Engineer: The target is an HTH tetR-type domain-containing protein from Mycobacteriales: MNYDTLSPGSTESGPPGERPGTAAAEPSLAEPLALRVRPPQRVGPALPGTAEPAERADAARNRRRLLDAAQELVREHGVDALTMDALAKRAGVGKGTVFRRFGNRTGLMYALLDHSETLAQEAFIFGPPPLGPGAPPVERLVAFGRARLLDIEVEGELHRAAELGSSEHHYSSRPYLVLKTHVTMLLRDAGAAGDPGLLADTLLAALGAALVLHQIRTLGYTREQIGDNWEALVRRVADLTAQ

The starting nanobody, numbered sequentially along its chain, is: QVQLVESGGGLVQPGGSLRLSCAASGFTISDDDIYVVGWFRQAPGQGLEAVAAIYDDDGSTYYADSVKGRFTISRDNSKNTLYLQMNSLRAEDTAVYYCAALRFTSRDPNRAGYYWGQGTLVTVSS

Predicted complex (target, then binder):
């Protein structure tokens, strides 16, 4: 390929700074998810109220530490191990602190899912190519799905719970809309035929946690096999509109 | 029509400071269909790198590790303008800096995506 700089995504009528990406090193998706999602971290604002800025920043850092500990518990022992008491013990805080932050176990589960989706978003919005900006749209789509498969293999029970809870609200949820926006943008920039928003829903369904966990746990596919299938699908979809 | 215009680039010595501005028109940088606004950069012969951003929903910030503690992103909603304060500049900060907004909406996904400015050059040299 005559390597050019990669451009950011497409624009409306504004001036695009579009250039193909650089001669970046061949991307590797073999690296463990934990290595890829660290260290980029979102620095949250302080909680609303009259507290001093330093106190609000300390509260935000403490919430992140609790959610990191919760994620570790889920990764090490599965989602059933995540209880208010277990988190308090793991994080070295009182149970009252955990209750004030999350309300109950259901609230903790939603907060942890939001945290996990935020880390994934930081990787594909701000991370290095090919997952992040600076690679061809098709390569970003391939990397996106492989990263989602890694997330599902590690903590897919969280994602499955979100899909199965209120499916009507799931597809209108902010985390889903961010994923759909990202995939829609990449499909449009790749020149895929048809309605890129509808196609994005179709591709995201193929990365559904319930389906992927069934493929791994019941049908015996490896994450690599599922990722290779994803790549083949994405390249065919993009090639249908290419000259 | 959505437009982002960067300004404030220029030549500066190592250790110096610059403040970049990004004026938005055709949308409000705090609108609820804006997911994140931020700065990217591209050094000569290098790939695009995310520098800093503000998430619209809660105002939280993101910084690349290479700039943490040296750069500060901020916005002024009354002027519809995004800023990047760059302190303790180094030669490796030399790049074209782009302002970007990531827009999303469930009502018109074809308008979703990144909106980019034309860039402003920052050169850090003795």
């Amino acid at each position: 390929m005559n390597y050019d700089t990669l451009s950011p995504g497409s624009t409306e009528s504004g001036p695009p700074g579009e250039r193909p990406g650089t001669a970046a090193a061949e991307p590797s998706l073999a690296e463990p998810l934990a290595l890829r999602v660290r260290p980029p971290q979102r620095v949250g604002p302080a909680l609303p109220g009259t507290a001093e800025p330093a106190e609000r920043a300390d509260a935000a850092r403490n919430r992140r530490r609790l959610l990191d500990a919760a994620q570790e518990l889920v990764r090490e022992h599965g989602v059933d191990a995540l209880t208010m008491d277990a988190l308090a013990k793991r994080a070295g805080v009182g149970k009252g602190t955990v209750f004030r932050r999350f309300g109950n176990r259901t609230g903790l589960m939603y907060a942890l899912l939001d945290h996990s989706e935020t880390l994934a978003q930081e990787a594909f919005i701000f991370g290095p190519p090919p997952l992040g900006p600076g690679a061809p749209p098709v390569e970003r789509l391939v990397a996106f799905g492989r990263a989602r498969l890694l997330d599902i293999e590690v903590e897919g029970e969280l994602h499955r719970a979100a899909e199965l809870g209120s499916s009507e609200h799931h597809y209108s949820s902010r985390p889903y809309l961010v994923l759909k926006t990202h995939v829609t943008m990449l499909l449009r920039d790749a020149g895929a035929a048809g309605d890129p928003g509808l196609l994005a829903d179709t591709l995201l369904a193929a990365l559904g946690a319930a389906l992927v966990l069934h493929q791994i746990r019941t049908l015996g596919y490896t994450r690599e096999q599922i990722g290779d299938n994803w790549e083949a699908l994405v390249r065919r979809v993009a090639d249908l509109t290419a000259q | 029509q959505v437009q982002l215009v960067e300004s404030g680039g220029g030549l500066v010595q190592p250790g110096g400071s610059l403040r970049l501005s990004c004026a938005a028109s055709g949308f409000t940088i705090s609108d609820d269909d804006i997911y994140v606004v931020g700065w990217f950069r591209q050094a000569p012969g290098q790939g695009l790198e995310a520098v800093a951003a503000i998430y619209d929903d809660d105002g939280s910030t993101y910084y690349a590790d290479s700039v943490k503690g040296r750069f500060t992103i901020s916005r002024d909603n009354s002027k519809n303008t995004l800023y990047l304060q760059m302190n303790s500049l180094r030669a490796e900060d030399t790049a074209v800096y782009y302002c970007a907004a990531l827009r999303f909406t469930s009502r018109d996904p074809n308008r979703a995506g990144y909106y980019w400015g034309q860039g402003t050059l920052v050169t850090v040299s003795s």

Analyst: All the structures and outcomes here are computed predictions, and none is an experimental measurement.

Engineer: With the starting design as the reference, what do Y55E and Y62F in CDR2 do?

Analyst: The predicted effect is strongly negative. Both tyrosines rest against target F126, and Y55 also meets target R42, whereas the candidate has no reliable bound pose. Putting a charge beside a phenyl ring is a plausible cost, but the two mutations cannot be judged separately.

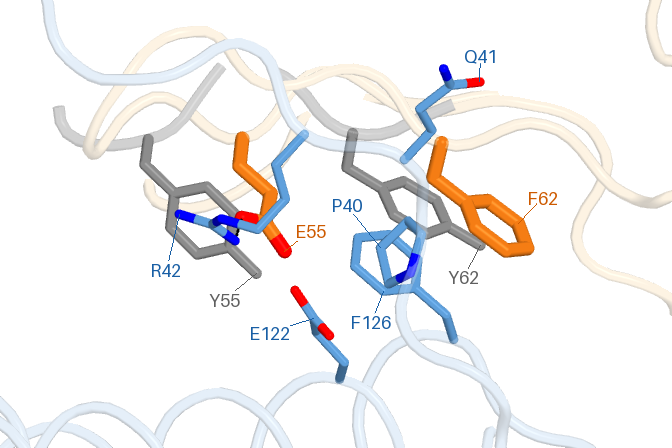
Y55E and Y62F near target R42, E122 and F126, with old side chains gray, new ones orange and target residues blue. Only one of the repeated predictions is pictured each time, with dashes for its possible hydrogen bonds; the description keeps to bonds found in a majority of the models.

Engineer: What about N110R with Y114N, in CDR3?

Analyst: They are predicted to impair binding severely. In the reference, N110 makes a backbone hydrogen bond to target R188, while Y114 bonds to the backbone of target I125 and lies against M185. The candidate cannot be placed with confidence. Arginine could in principle keep a backbone bond, so I suspect the lost ring, though its charge near R188 may also matter.

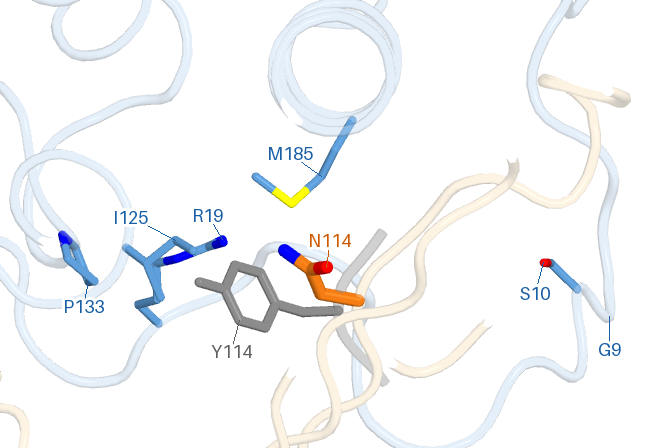
Y114N with target I125, P133 and M185.

Engineer: And Y114F alone?

Analyst: The predicted effect is neutral, so the reference stays. Removing the hydroxyl removes the bond to target I125. In a shifted pose the ring only grazes I125, M185 and nearby loops, while binder P109 gains contact with target T184. The hydroxyl appears dispensable.

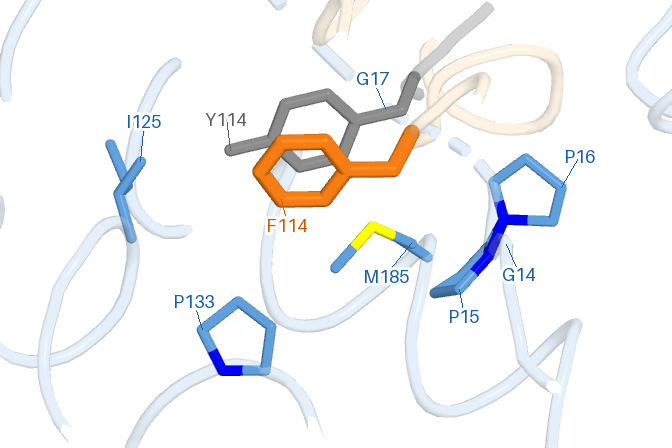
Y114F among target P16, I125, P133 and M185.

Engineer: How does the CDR3 pair R103K and Y114R fare?

Analyst: Its predicted effect is heavily negative. R103 only brushes target T181, whereas Y114 engages target I125 and M185, and no dependable pose remains after the swap. A charge on that nonpolar patch looks more disruptive than exchanging arginine for lysine, but neither mutation is isolated.

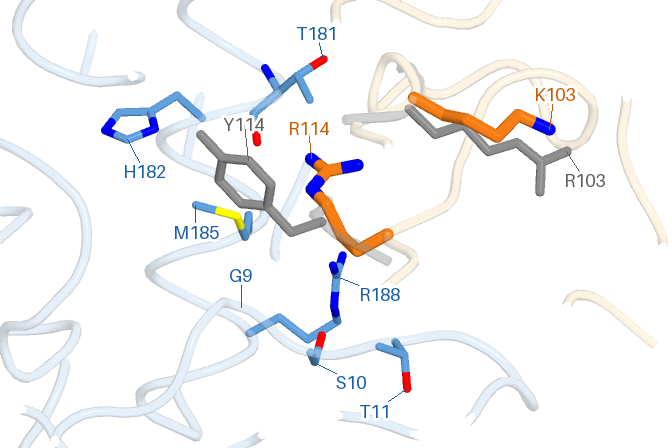
R103K and Y114R laid onto the reference pose, near target T181, M185 and R188.

Engineer: What happens with F104S and G113E in the same loop?

Analyst: They are predicted to impair binding greatly. F104 covers target R174, L177 and T181, and G113 sits lightly against T181, M185 and R188 on that helical face. The candidate's placement is uncertain. Serine gives up nonpolar surface and glutamate adds bulk and charge where there is no side chain, so either could be responsible.

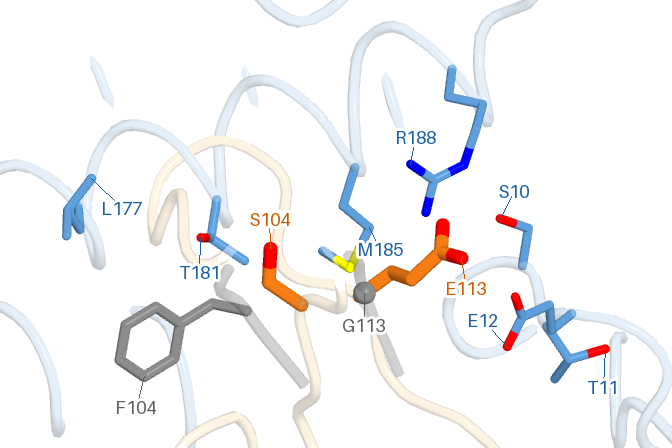
F104S and G113E overlaid on the reference pose, beside target L177, T181, M185 and R188.

Engineer: Suppose Y62K in CDR2 accompanies F104D in CDR3?

Analyst: The predicted effect is large and negative. The rings that meet target F126 and the patch around target L177 both become charged side chains, and no convincing complex emerges. Charges are costly to shield from water, which could hurt at either site.

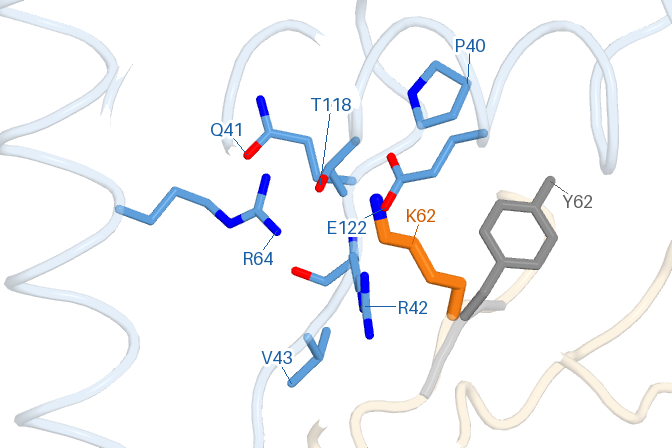
Y62K placed on the reference pose, with target Q41, R42, V43 and E122.

Engineer: What does S60K do in CDR2?

Analyst: Predicted binding is about unchanged, and the mutation is not kept. Serine hydrogen-bonds to target R42, whereas lysine sets a like charge beside it. The pose moves, breaking the backbone bond between binder T61 and target V43 but bringing binder F104 against target V178. That gain may offset the losses.

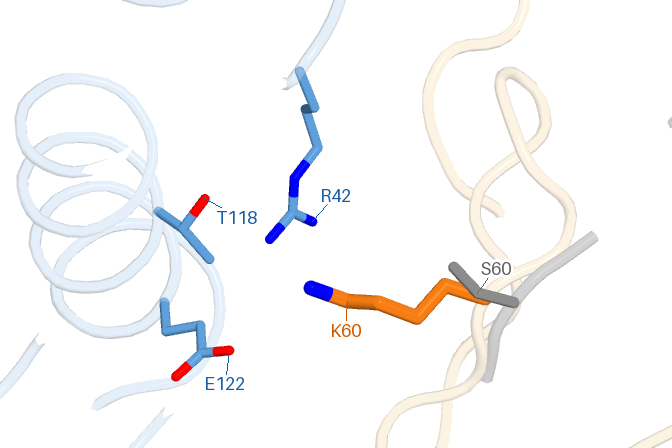
S60K near target R42 and E122, with the old binder laid onto the new pose.

Engineer: And R111G in CDR3?

Analyst: It is predicted to impair binding sharply. R111 has no lasting contact with the target, yet the candidate lacks a trustworthy pose, so the contacts do not explain this. Arginine may support the loop's shape, or glycine may make it too flexible.

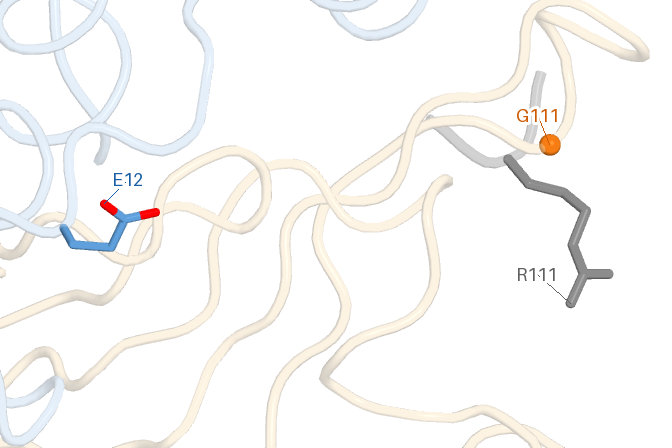
R111G with target E12.

Engineer: How does F104V compare?

Analyst: The predicted effect is positive, and this candidate becomes the reference. Phenylalanine spans target R174, L177 and T181, while valine settles against L177 and V178. The pose adjusts, and binder Y114 gains a hydrogen bond to target H182. A compact nonpolar side chain may let CDR3 sit more comfortably on this helix.

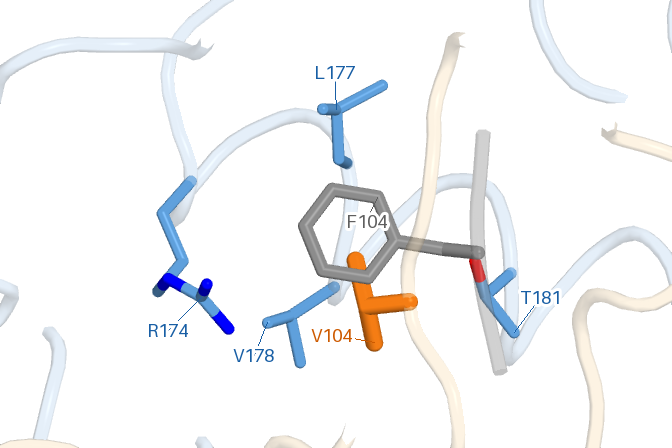
F104V against target R174, L177, V178 and T181.

Engineer: With V104 in place, what does D32T in CDR1 do?

Analyst: It makes little predicted difference and is not carried forward. The backbone hydrogen bond from D32 to target R174 disappears, and threonine finds no steady partner. In the altered pose binder A112 presses against target T181, perhaps compensating.

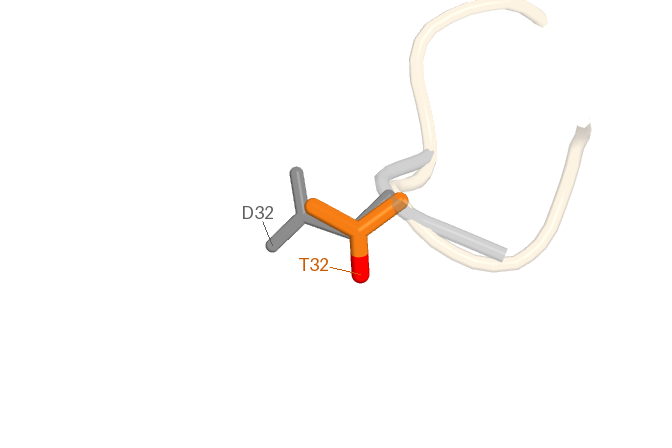
D32T with the old binder laid onto the new pose and no target residue near enough to draw.

Engineer: What about R107Q and A112V in CDR3?

Analyst: Together they are predicted to impair binding. Position 107 has no regular target contact either way. Valine turns alanine's light touch on target T181 into packing, and binder I34 gains a backbone bond to target R174, but the shifted Y114 loses its bond to target H182. Extra bulk at 112 may displace the loop, though R107Q could contribute.

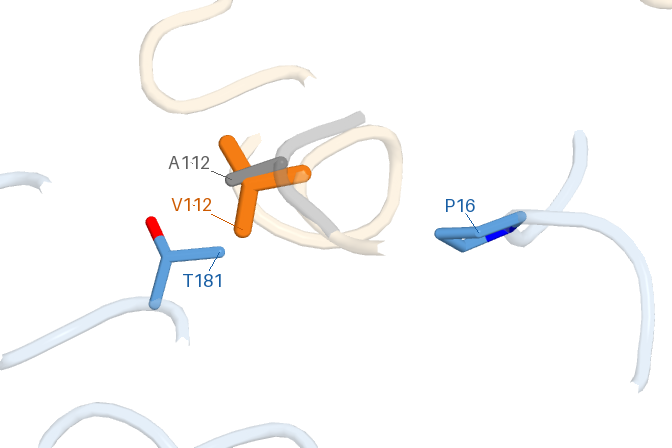
A112V near target P16 and T181, with the old binder superposed on the new pose.

Engineer: What is the outcome of Y55F in CDR2?

Analyst: It is essentially neutral in the prediction, leaving the reference as it is. The tyrosine here leans on target F126. Phenylalanine keeps that contact and, as the pose shifts, also reaches target R42 and E122. The ring seems sufficient without its hydroxyl.

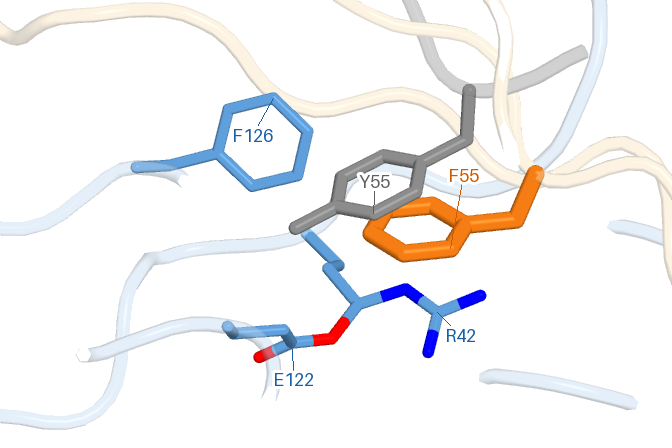
Y55F beside target R42, E122 and F126.

Engineer: And D32T combined with Y114F?

Analyst: The pair is predicted to improve binding, and both join V104 in the reference. Position 32 goes from a backbone bond with target R174 to a glancing contact. Position 114 gives up target H182 and lies on I125 and M185, a nonpolar surface suited to phenylalanine. In the new pose, binder P109 gains a backbone bond to target R188, and binder A112 meets target T181.

Each mutation alone is neutral, although for Y114F that comparison has F104 present. The benefit could therefore come from the pairing, or from F114 working better alongside V104.

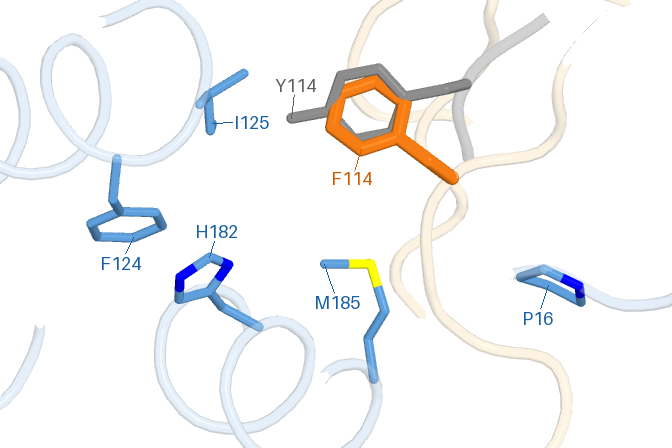
Y114F with target I125, H182 and M185.

Engineer: What follows from T28S in CDR1 and F114D in CDR3?

Analyst: The predicted effect is steeply negative. T28 has no stable target partner, F114 covers target I125 and M185, and the candidate has no credible pose. Position 114 is the likelier cause: asparagine, arginine and aspartate there all accompany large losses, though always with a second mutation.

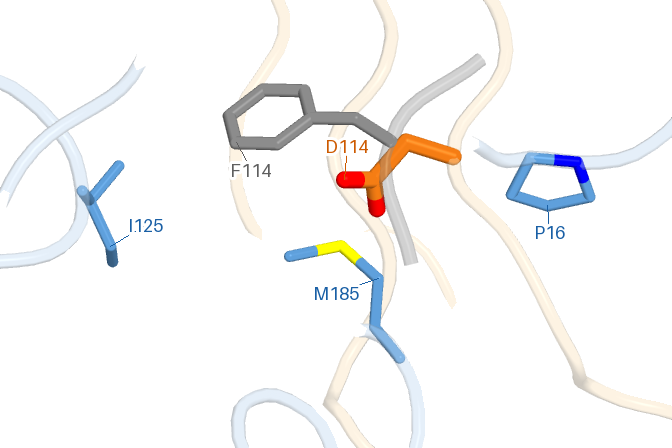
F114D overlaid on the reference pose, near target P16, I125 and M185.

Engineer: How about T61Q and Y62W in CDR2?

Analyst: Their predicted effect is positive, so both enter the reference. T61 only skims target V43, whereas Q61 pairs with it backbone to backbone. Tryptophan keeps tyrosine's contact with target F126 and offers a broader ring. As the pose changes, binder T32 gains a backbone bond to target R174, while binder L102 and A112 lose their packing on target I125 and T181, respectively. CDR2 may be better seated, but neither mutation can take the credit alone.

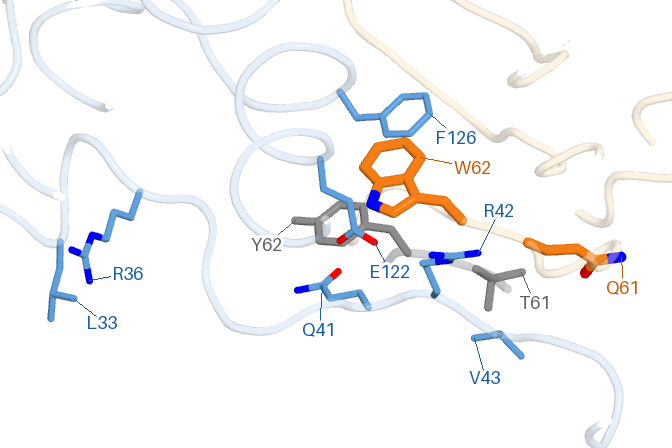
T61Q and Y62W near target R42, V43, E122 and F126.

Engineer: What do R111E and G113A do in CDR3?

Analyst: They are predicted to impair binding substantially. Position 111 has no persistent target contact before or after. Glycine lightly touches target T181 and M185, alanine only M185, and the pose shifts to bring binder A112 onto T181. These small changes do not explain the loss. Given R111G, an indirect role for arginine is plausible, and 113 may also need glycine's backbone freedom.

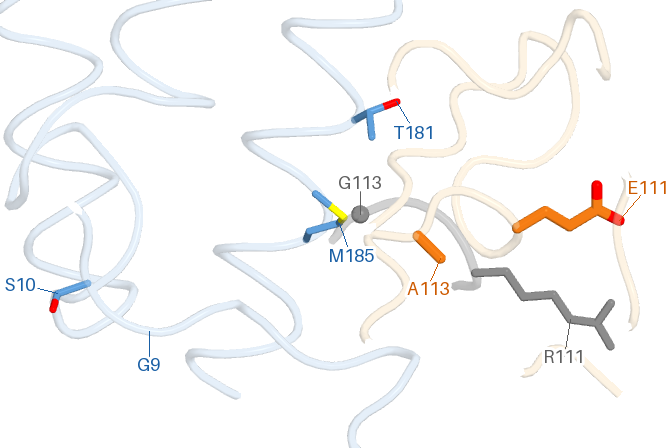
R111E and G113A with target S10, T181 and M185.

Engineer: And W62E in CDR2?

Analyst: The predicted effect is strongly negative. Tryptophan's packing against target F126 gives way to a negative charge near target E122. The rearranged pose brings binder Y35 onto target Q121 and binder L102 onto target I125, without making up the difference. Lost aromatic contact and charge repulsion probably both contribute.

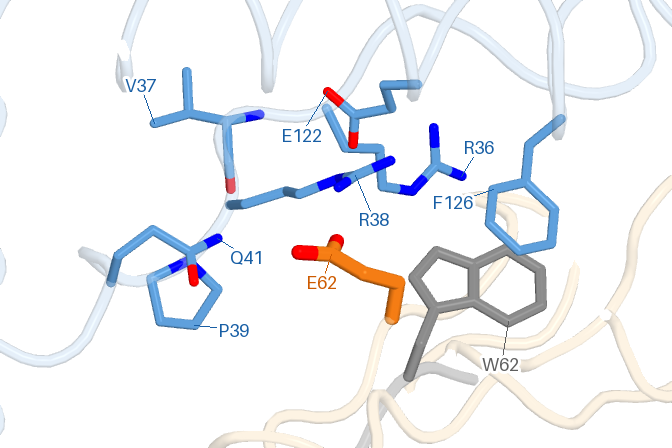
W62E near target Q41, E122 and F126.

Engineer: Which candidate ranks highest overall?

Analyst: The one carrying D32T, T61Q, Y62W, F104V and Y114F. It ranks far above the start, and its interface is predicted with confidence: QVQLVESGGGLVQPGGSLRLSCAASGFTISDTDIYVVGWFRQAPGQGLEAVAAIYDDDGSQWYADSVKGRFTISRDNSKNTLYLQMNSLRAEDTAVYYCAALRVTSRDPNRAGFYWGQGTLVTVSS

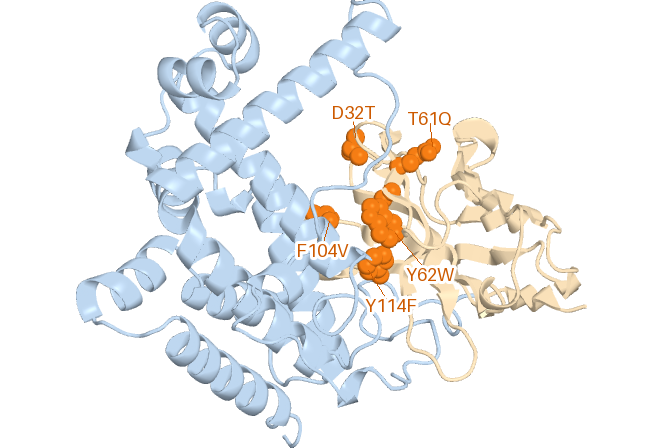
The whole complex, with the target pale blue, the binder pale orange and the side chains that differ from the start as orange spheres.

Engineer: What does this target want from a binder?

Analyst: The predictions favor a nonpolar cradle for target F126, formed by binder V36, F40, A50, A53, Y55 and W62. Position 55 accepts tyrosine or phenylalanine, and 62 does best as tryptophan alongside Q61. Binder Y35 lies across target I125, R174 and V178 and hydrogen-bonds to Q121, though no candidate varies it.

In CDR3, they favor compact valine at 104 against target L177, V178 and T181, and a ring at 114 against target M185, with phenylalanine doing best in the company of T32 and V104. Polar contacts surround these patches: binder D58 and S60 engage target R42, and backbone hydrogen bonds join binder Q61 to target V43, T32 to target R174, and P109 and A112 to target R188.

The predictions argue against glutamate at 62 and against replacing R111, despite its lack of steady contact. With less certainty, since the evidence comes from paired mutations, they also disfavor added bulk at 112 or 113 and charged or small polar side chains at 55, 104 and 114.